Interviewer: The starting design is a 66-residue minibinder against a primase-like DNA-binding domain-containing protein from Rhodovulum.

The target sequence, possibly a single domain: YREESDPVGAFLTESAIVTGAEADFIYSRELIEAFNFWLEDRGETRWGGRTVSNRLKQKASRWRHPHTGKSFIPAKRDATGYRGLRFTDEFAVRMADRRDHGGAGAPVAEPF

The starting binder: QTIAEQLFMVEYSMDHVYDFMYDYLQAGGKESDAEYIDMRQELKELKIAQKIFKKLLKKARANGLQ

Here is the predicted structure of the unmutated complex.
Amino acid sequence: YREESDPVGAFLTESAIVTGAEADFIYSRELIEAFNFWLEDRGETRWGGRTVSNRLKQKASRWRHPHTGKSFIPAKRDATGYRGLRFTDEFAVRMADRRDHGGAGAPVAEPF
Amino acid sequence: QTIAEQLFMVEYSMDHVYDFMYDYLQAGGKESDAEYIDMRQELKELKIAQKIFKKLLKKARANGLQ
């Protein structure tokens, strides 16, 4: 039958590890930008930040890993973010590589 | 969900709306735009919810609840 698409779920599955560990934390701004980077890496159009934010809050409150029961939860340090979640090493490297290569090639003005 | 947890989520959401309102104006948006007015209305509703949950929490703590 019809396959349902959940891009936020796919992003979290491919690019993040849900650990449930208190020491693991990603800031909200960072996670939102990471999702939009993941979309662009797939050739997809970025989403509005408010939309991504609402979908992440929805996932954090109500979504648990089926086998472990582990979840990531909204939390606040010096700014808002999510606890129990980290990027995979592979995804973190890809984000760092794009920043370095984008910076190295930056005679092009930022979109704005 | 506890009253404290509900208050936390209201304040967490308020922080996000403030950030989006700020970012919208920095990107060249106008306060008269429908999207900004919608964010302002959302913030107003969250502030009302915040006041309600703060009152409930204060009452619960006076009665030995959380």

How does it sit?

Designer: Its first helix makes most of the contacts. Binder F8, M9, Y12 and D15 lie along the target's strands, within P74 to G81, while H16, D19, F20 and D23 reach the target's helices around R29 and S53. The binder's second helix meets target R50. All structures and binding outcomes here are predictions from modeled complexes, with nothing measured.

Interviewer: The first trial makes M39->W and E42->Q in the second helix. M39 rests against target R50, and E42 forms a salt bridge with it. What happens?

Designer: Computed binding goes down sharply, and the model finds no reliable placement for the binder. Glutamine gives up the charge that pairs with arginine, and tryptophan may be too bulky, but the effects can't be separated. The start remains the running best.

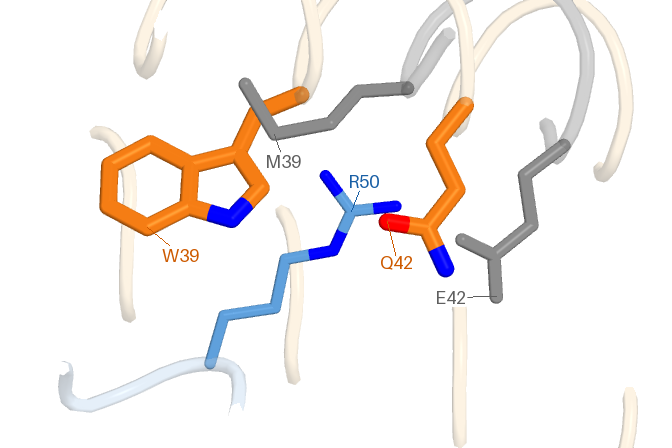
Binder edits M39->W and E42->Q beside target R50, with old side chains gray, new ones orange and target residues blue. Each close-up shows one of several predicted models, with close polar atoms joined by dashes; the description keeps to bonds found in a majority of the models.

Interviewer: What about S13->N? That first-helix serine hydrogen-bonds to target K57.

Designer: It is expected to reduce affinity, so serine stays. Asparagine makes the same bond, and the contacts don't explain the drop.

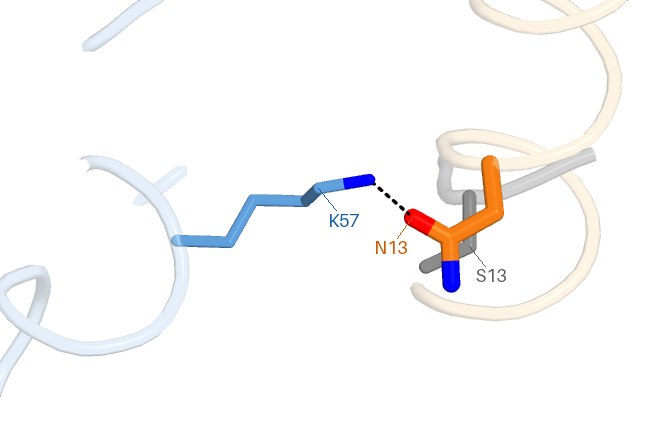
Binder edit S13->N near target K57.

Interviewer: Next come A27->N and E35->R. A27, in the first helix, has no consistent target contact, and E35, in the second, grazes target R50.

Designer: This variant is far less likely to bind, by the model, and its position is uncertain. An arginine near target R50 could be repelled, though A27->N may contribute. Neither is kept.

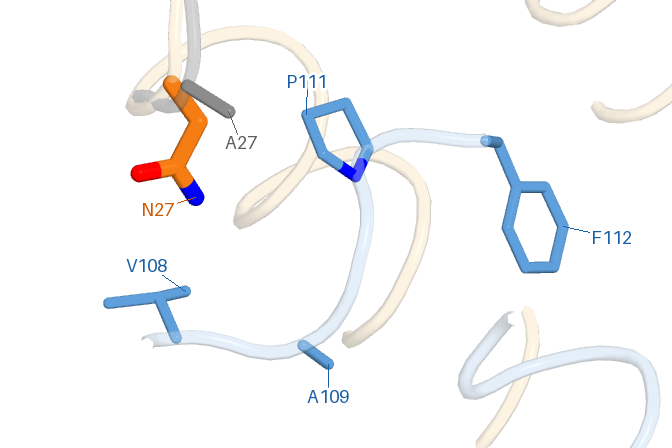
Binder edit A27->N, drawn with target V108, A109, P111 and F112.

Interviewer: And S13->M, replacing the serine bonded to target K57?

Designer: Computed binding falls steeply, with no dependable pose. Methionine is larger and lacks the hydroxyl. Given the milder loss with asparagine, I infer that this spot prefers something small and polar.

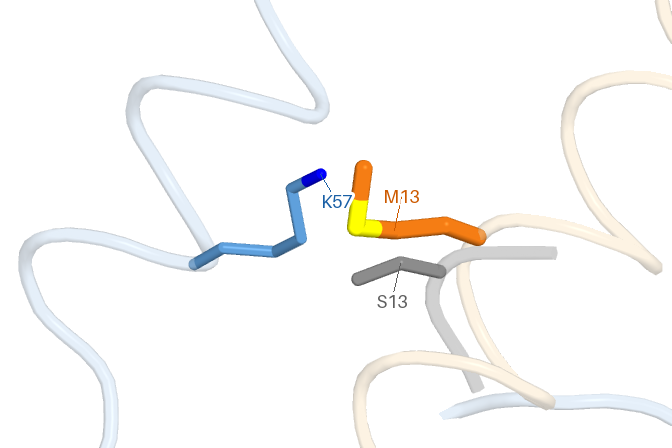
Binder edit S13->M beside target K57.

Interviewer: Now Y12->E. The tyrosine lies against target K57, P74, A75 and T80, and hydrogen-bonds to target S28 and the G81 backbone.

Designer: A large reduction in affinity is expected, and the binder no longer docks convincingly. Glutamate might seem suited to the lysine, but it probably can't replace the ring's broad packing surface.

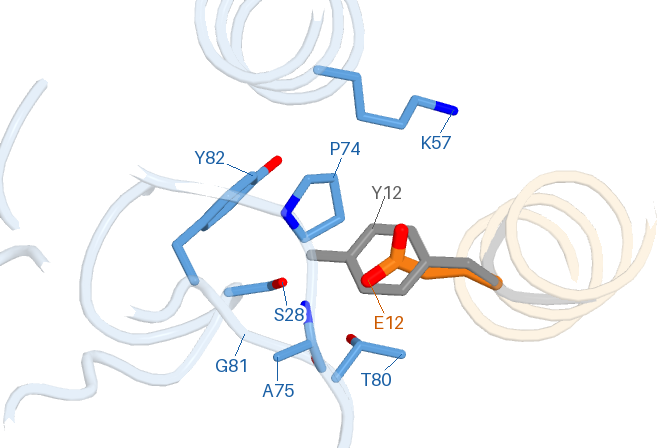
Binder edit Y12->E, overlaid on the earlier pose, among target S28, K57, P74, A75, T80 and G81.

Interviewer: F8->L changes a ring one turn earlier, which touches target P74 and A75. Is leucine enough?

Designer: By the model, binding becomes much less likely, and no clear pose emerges. Aromatic rings stack well against proline, which may be what leucine misses despite being hydrophobic.

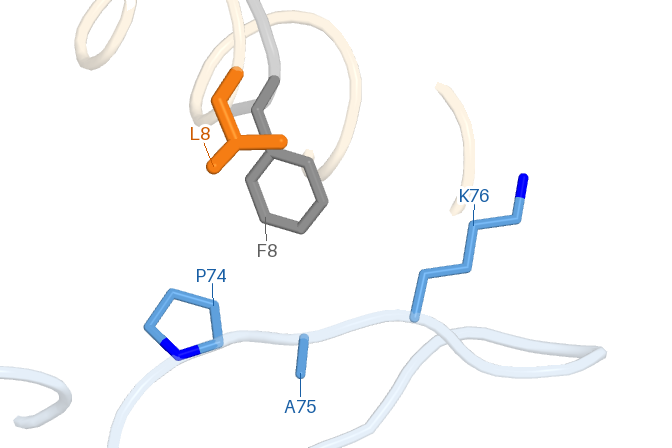
Binder edit F8->L near target P74, A75 and K76.

Interviewer: How about M39->F with A62->K? M39 leans on target R50, while A62, also in the second helix, has no regular partner on the target.

Designer: Computed binding goes down, and the placement is unreliable. Flexible methionine may fit the arginine better than a ring does, but neither aromatic substitution comes alone. The start is still the running best.

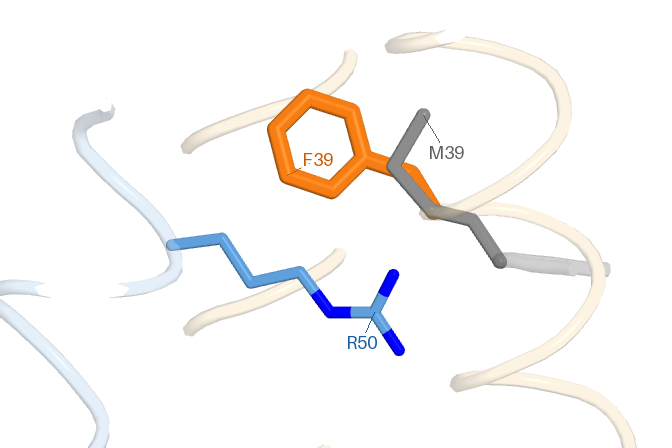
Binder edit M39->F beside target R50.

Interviewer: Then H16->Q and F20->N, both in the first helix. H16 hydrogen-bonds to target S28, S53 and T80 and touches K57. F20 covers target G49, R50 and S53.

Designer: The pair is expected to enhance affinity and becomes the running best. Q16 hydrogen-bonds to target S28 and K57 and contacts T80, while N20 only brushes the old ring's partners. Binder M9 now reaches target K57, and binder E35 forms a salt bridge with target R50. Binder Y12 loses its bond to target S28, and binder D15 its contact with target T80. Less bulk may let the helices settle differently, though neither edit can take the credit alone.

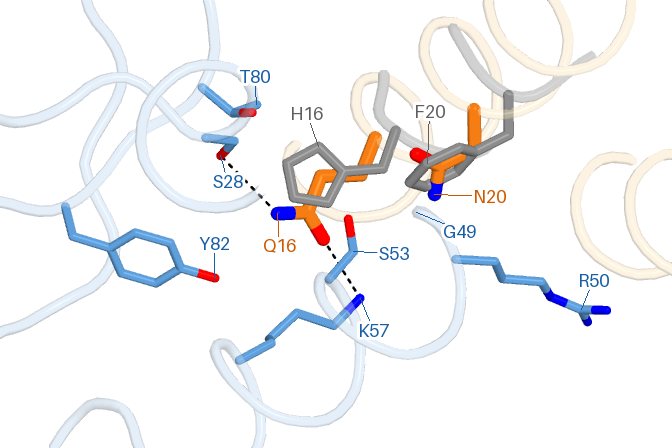
Binder edits H16->Q and F20->N among target S28, G49, R50, S53, K57 and T80.

Interviewer: What does D23->A do? That first-helix aspartate forms a salt bridge with target R29.

Designer: It sends computed binding far below the running best and leaves the pose unresolved. Alanine can't pair with arginine, so the bridge looks like an anchor. D23 stays.

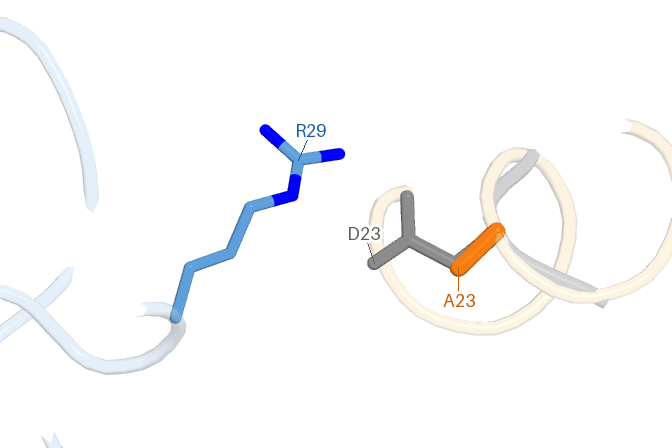
Binder edit D23->A, overlaid on the earlier pose, beside target R29.

Interviewer: Next are Y12->F and K44->A. Y12 nestles against target K57, P74, A75, T80 and Y82 and bonds to the G81 backbone. K44, in the second helix, makes no lasting target contact.

Designer: The result is more likely to bind, by the model, and both edits carry forward. F12 keeps the packing without the backbone bond, and A44 stays clear of the target. Binder D15 regains target T80, while binder Q16 loses its bond to target K57. The ring seems to matter more than the hydroxyl, although the gain could come from either edit.

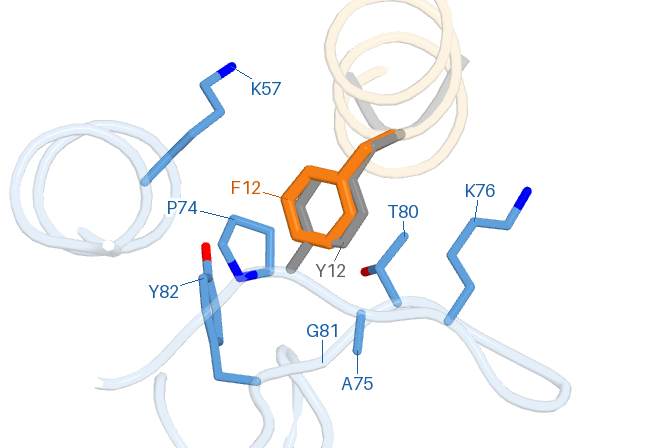
Binder edit Y12->F among target K57, P74, A75, T80, G81 and Y82.

Interviewer: And Q16->L with N20->D? Here Q16 hydrogen-bonds to target S28 and Y82 and touches T80, and N20 rests on target R50.

Designer: Computed binding goes down, so the running best stands. L16 contacts target K57 and T80 without glutamine's bonds. D20 stays against target R50 and bonds to S53. Binder D15 gains a bond to target T80, but binder M9 and F12 lose target K57 and A75, respectively. The helix may have shifted, and I can't pin that on one edit.

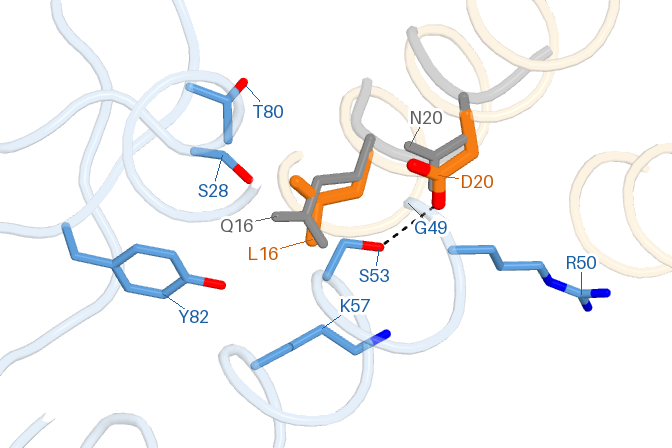
Binder edits Q16->L and N20->D among target S28, R50, S53, K57, T80 and Y82.

Interviewer: What if N20->D comes with D23->E? N20 touches target R50, and D23 pairs with target R29.

Designer: That is expected to reduce affinity greatly, and both are discarded. Yet D20 forms a salt bridge with target R50, and E23 keeps the one with target R29. Binder Q16 trades its bond to target Y82 for bonds to S53 and K57, while binder D15 and D19 lose their packing against target T80 and R29, respectively. These contacts don't readily explain so large a fall.

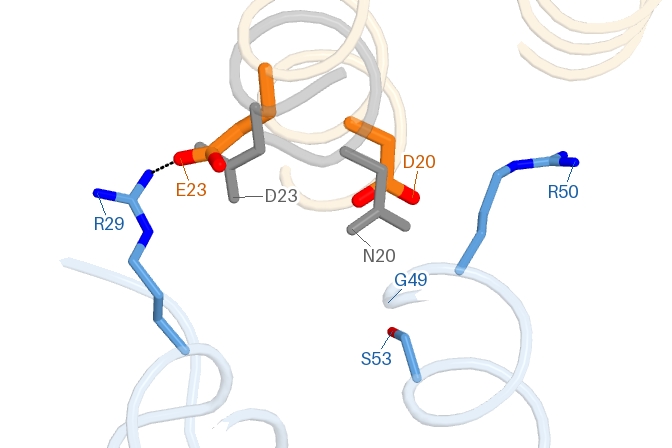
Binder edits N20->D and D23->E near target R29, G49, R50 and S53.

Interviewer: Now F12->N and E35->D. F12 sits among target K57, P74, A75, T80 and Y82, and E35 has its salt bridge with target R50.

Designer: Computed binding drops heavily, with no trustworthy docking, so neither is kept. Losing the ring is the likely cause, as with Y12->E, though the shorter acid may also hurt.

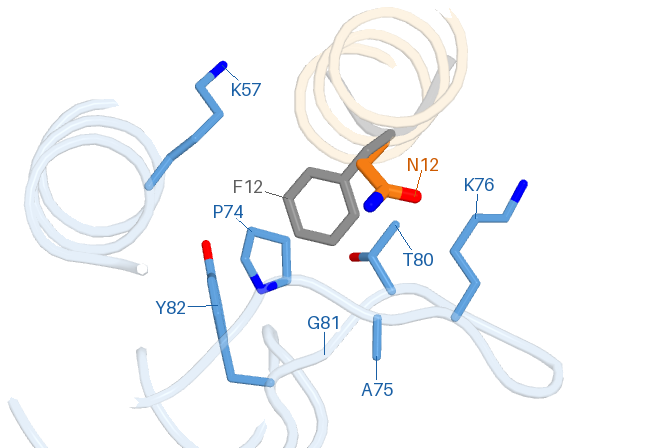
Binder edit F12->N, overlaid on the earlier pose, among target K57, P74, A75, T80 and Y82.

Interviewer: What about D19->E alone? This first-helix aspartate lies against target R29 and forms a salt bridge with it.

Designer: Computed binding goes up, giving a new running best. E19 leaves target R29 for A79 and T80, hydrogen-bonding to both the side chain and backbone of T80. The extra methylene probably supplies the reach. Binder D23 now also packs against target R29, and binder N20 moves from target R50 to a bond with S53. Binder F8 loses target A75, and binder D15 loses target T80.

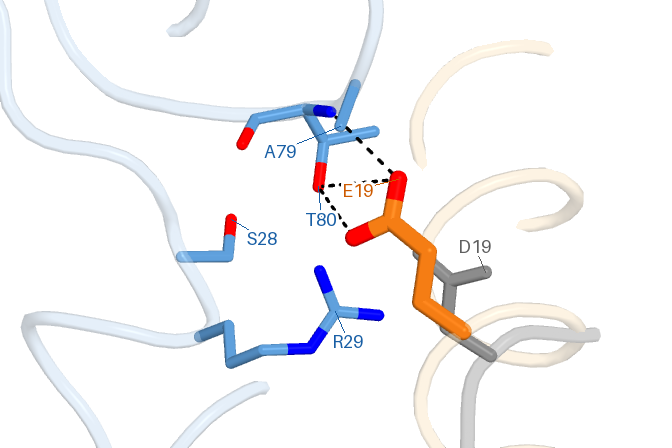
Binder edit D19->E near target S28, R29, A79 and T80.

Interviewer: Then Q16->L with E42->D. Q16 bonds to target S28 and Y82 and touches T80, while E42 pairs with target R50.

Designer: By the model, this design is more likely to bind, and it takes over as the running best. L16 settles against target S53, D42 keeps the salt bridge, and binder D38 now touches target R50. The shorter acid may draw the second helix closer, but neither edit is isolated. Leucine's earlier loss may reflect its partner, N20->D, or the absence of E19.

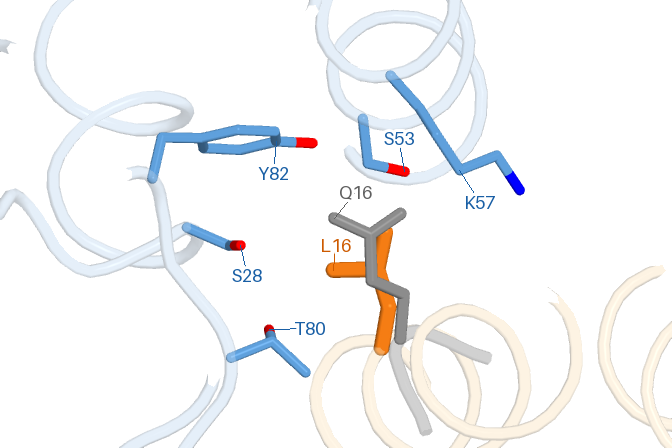
Binder edit Q16->L among target S28, S53, K57, T80 and Y82.

Interviewer: And F12->Y with E19->D? F12 contacts target K57, P74, A75, K76, T80 and Y82, and E19 holds target A79 and T80.

Designer: Expected affinity is much reduced, so both are rejected. Y12 regains the bond to the target's G81 backbone but loses K57, and D19 returns to target R29. Binder L16 loses target S53, while binder D15 touches target T80 again. Giving up E19's bonds probably contributes, since that edit helps on its own.

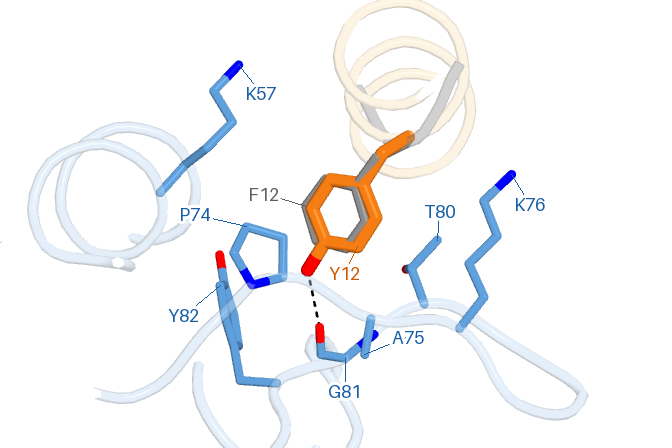
Binder edit F12->Y among target K57, P74, A75, K76, T80, G81 and Y82.

Interviewer: Which design is best overall?

Designer: The one carrying Y12->F, H16->L, D19->E, F20->N, E42->D and K44->A. Its computed binding is far above the start's, and its interface is confidently predicted.

Its sequence: QTIAEQLFMVEFSMDLVYENMYDYLQAGGKESDAEYIDMRQDLAELKIAQKIFKKLLKKARANGLQ

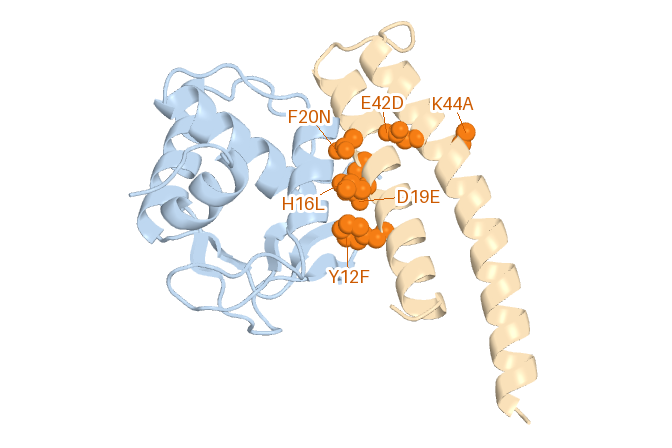
The whole final complex, with the target pale blue, the binder pale orange and side chains differing from the start as orange spheres.

Interviewer: So what does this target want from a binder?

Designer: The predictions favor aromatic rings at binder positions 8 and 12, with M9 alongside, covering the target's patch around P74. They favor a small serine at 13 for target K57, and a glutamate at 19 long enough to reach target T80. Acids meet the target's positive charges: binder D15 at K76, D23 at R29 and D42 at R50, where binder M39 and D38 also rest. Binder L16 and N20 face target S53, though their support comes from paired edits.

The predictions argue against removing either ring, enlarging position 13 or neutralizing position 23. With less certainty, since these edits come in pairs, they also disfavor aspartate at 20, arginine at 35, aromatics at 39 and losing the charge at 42.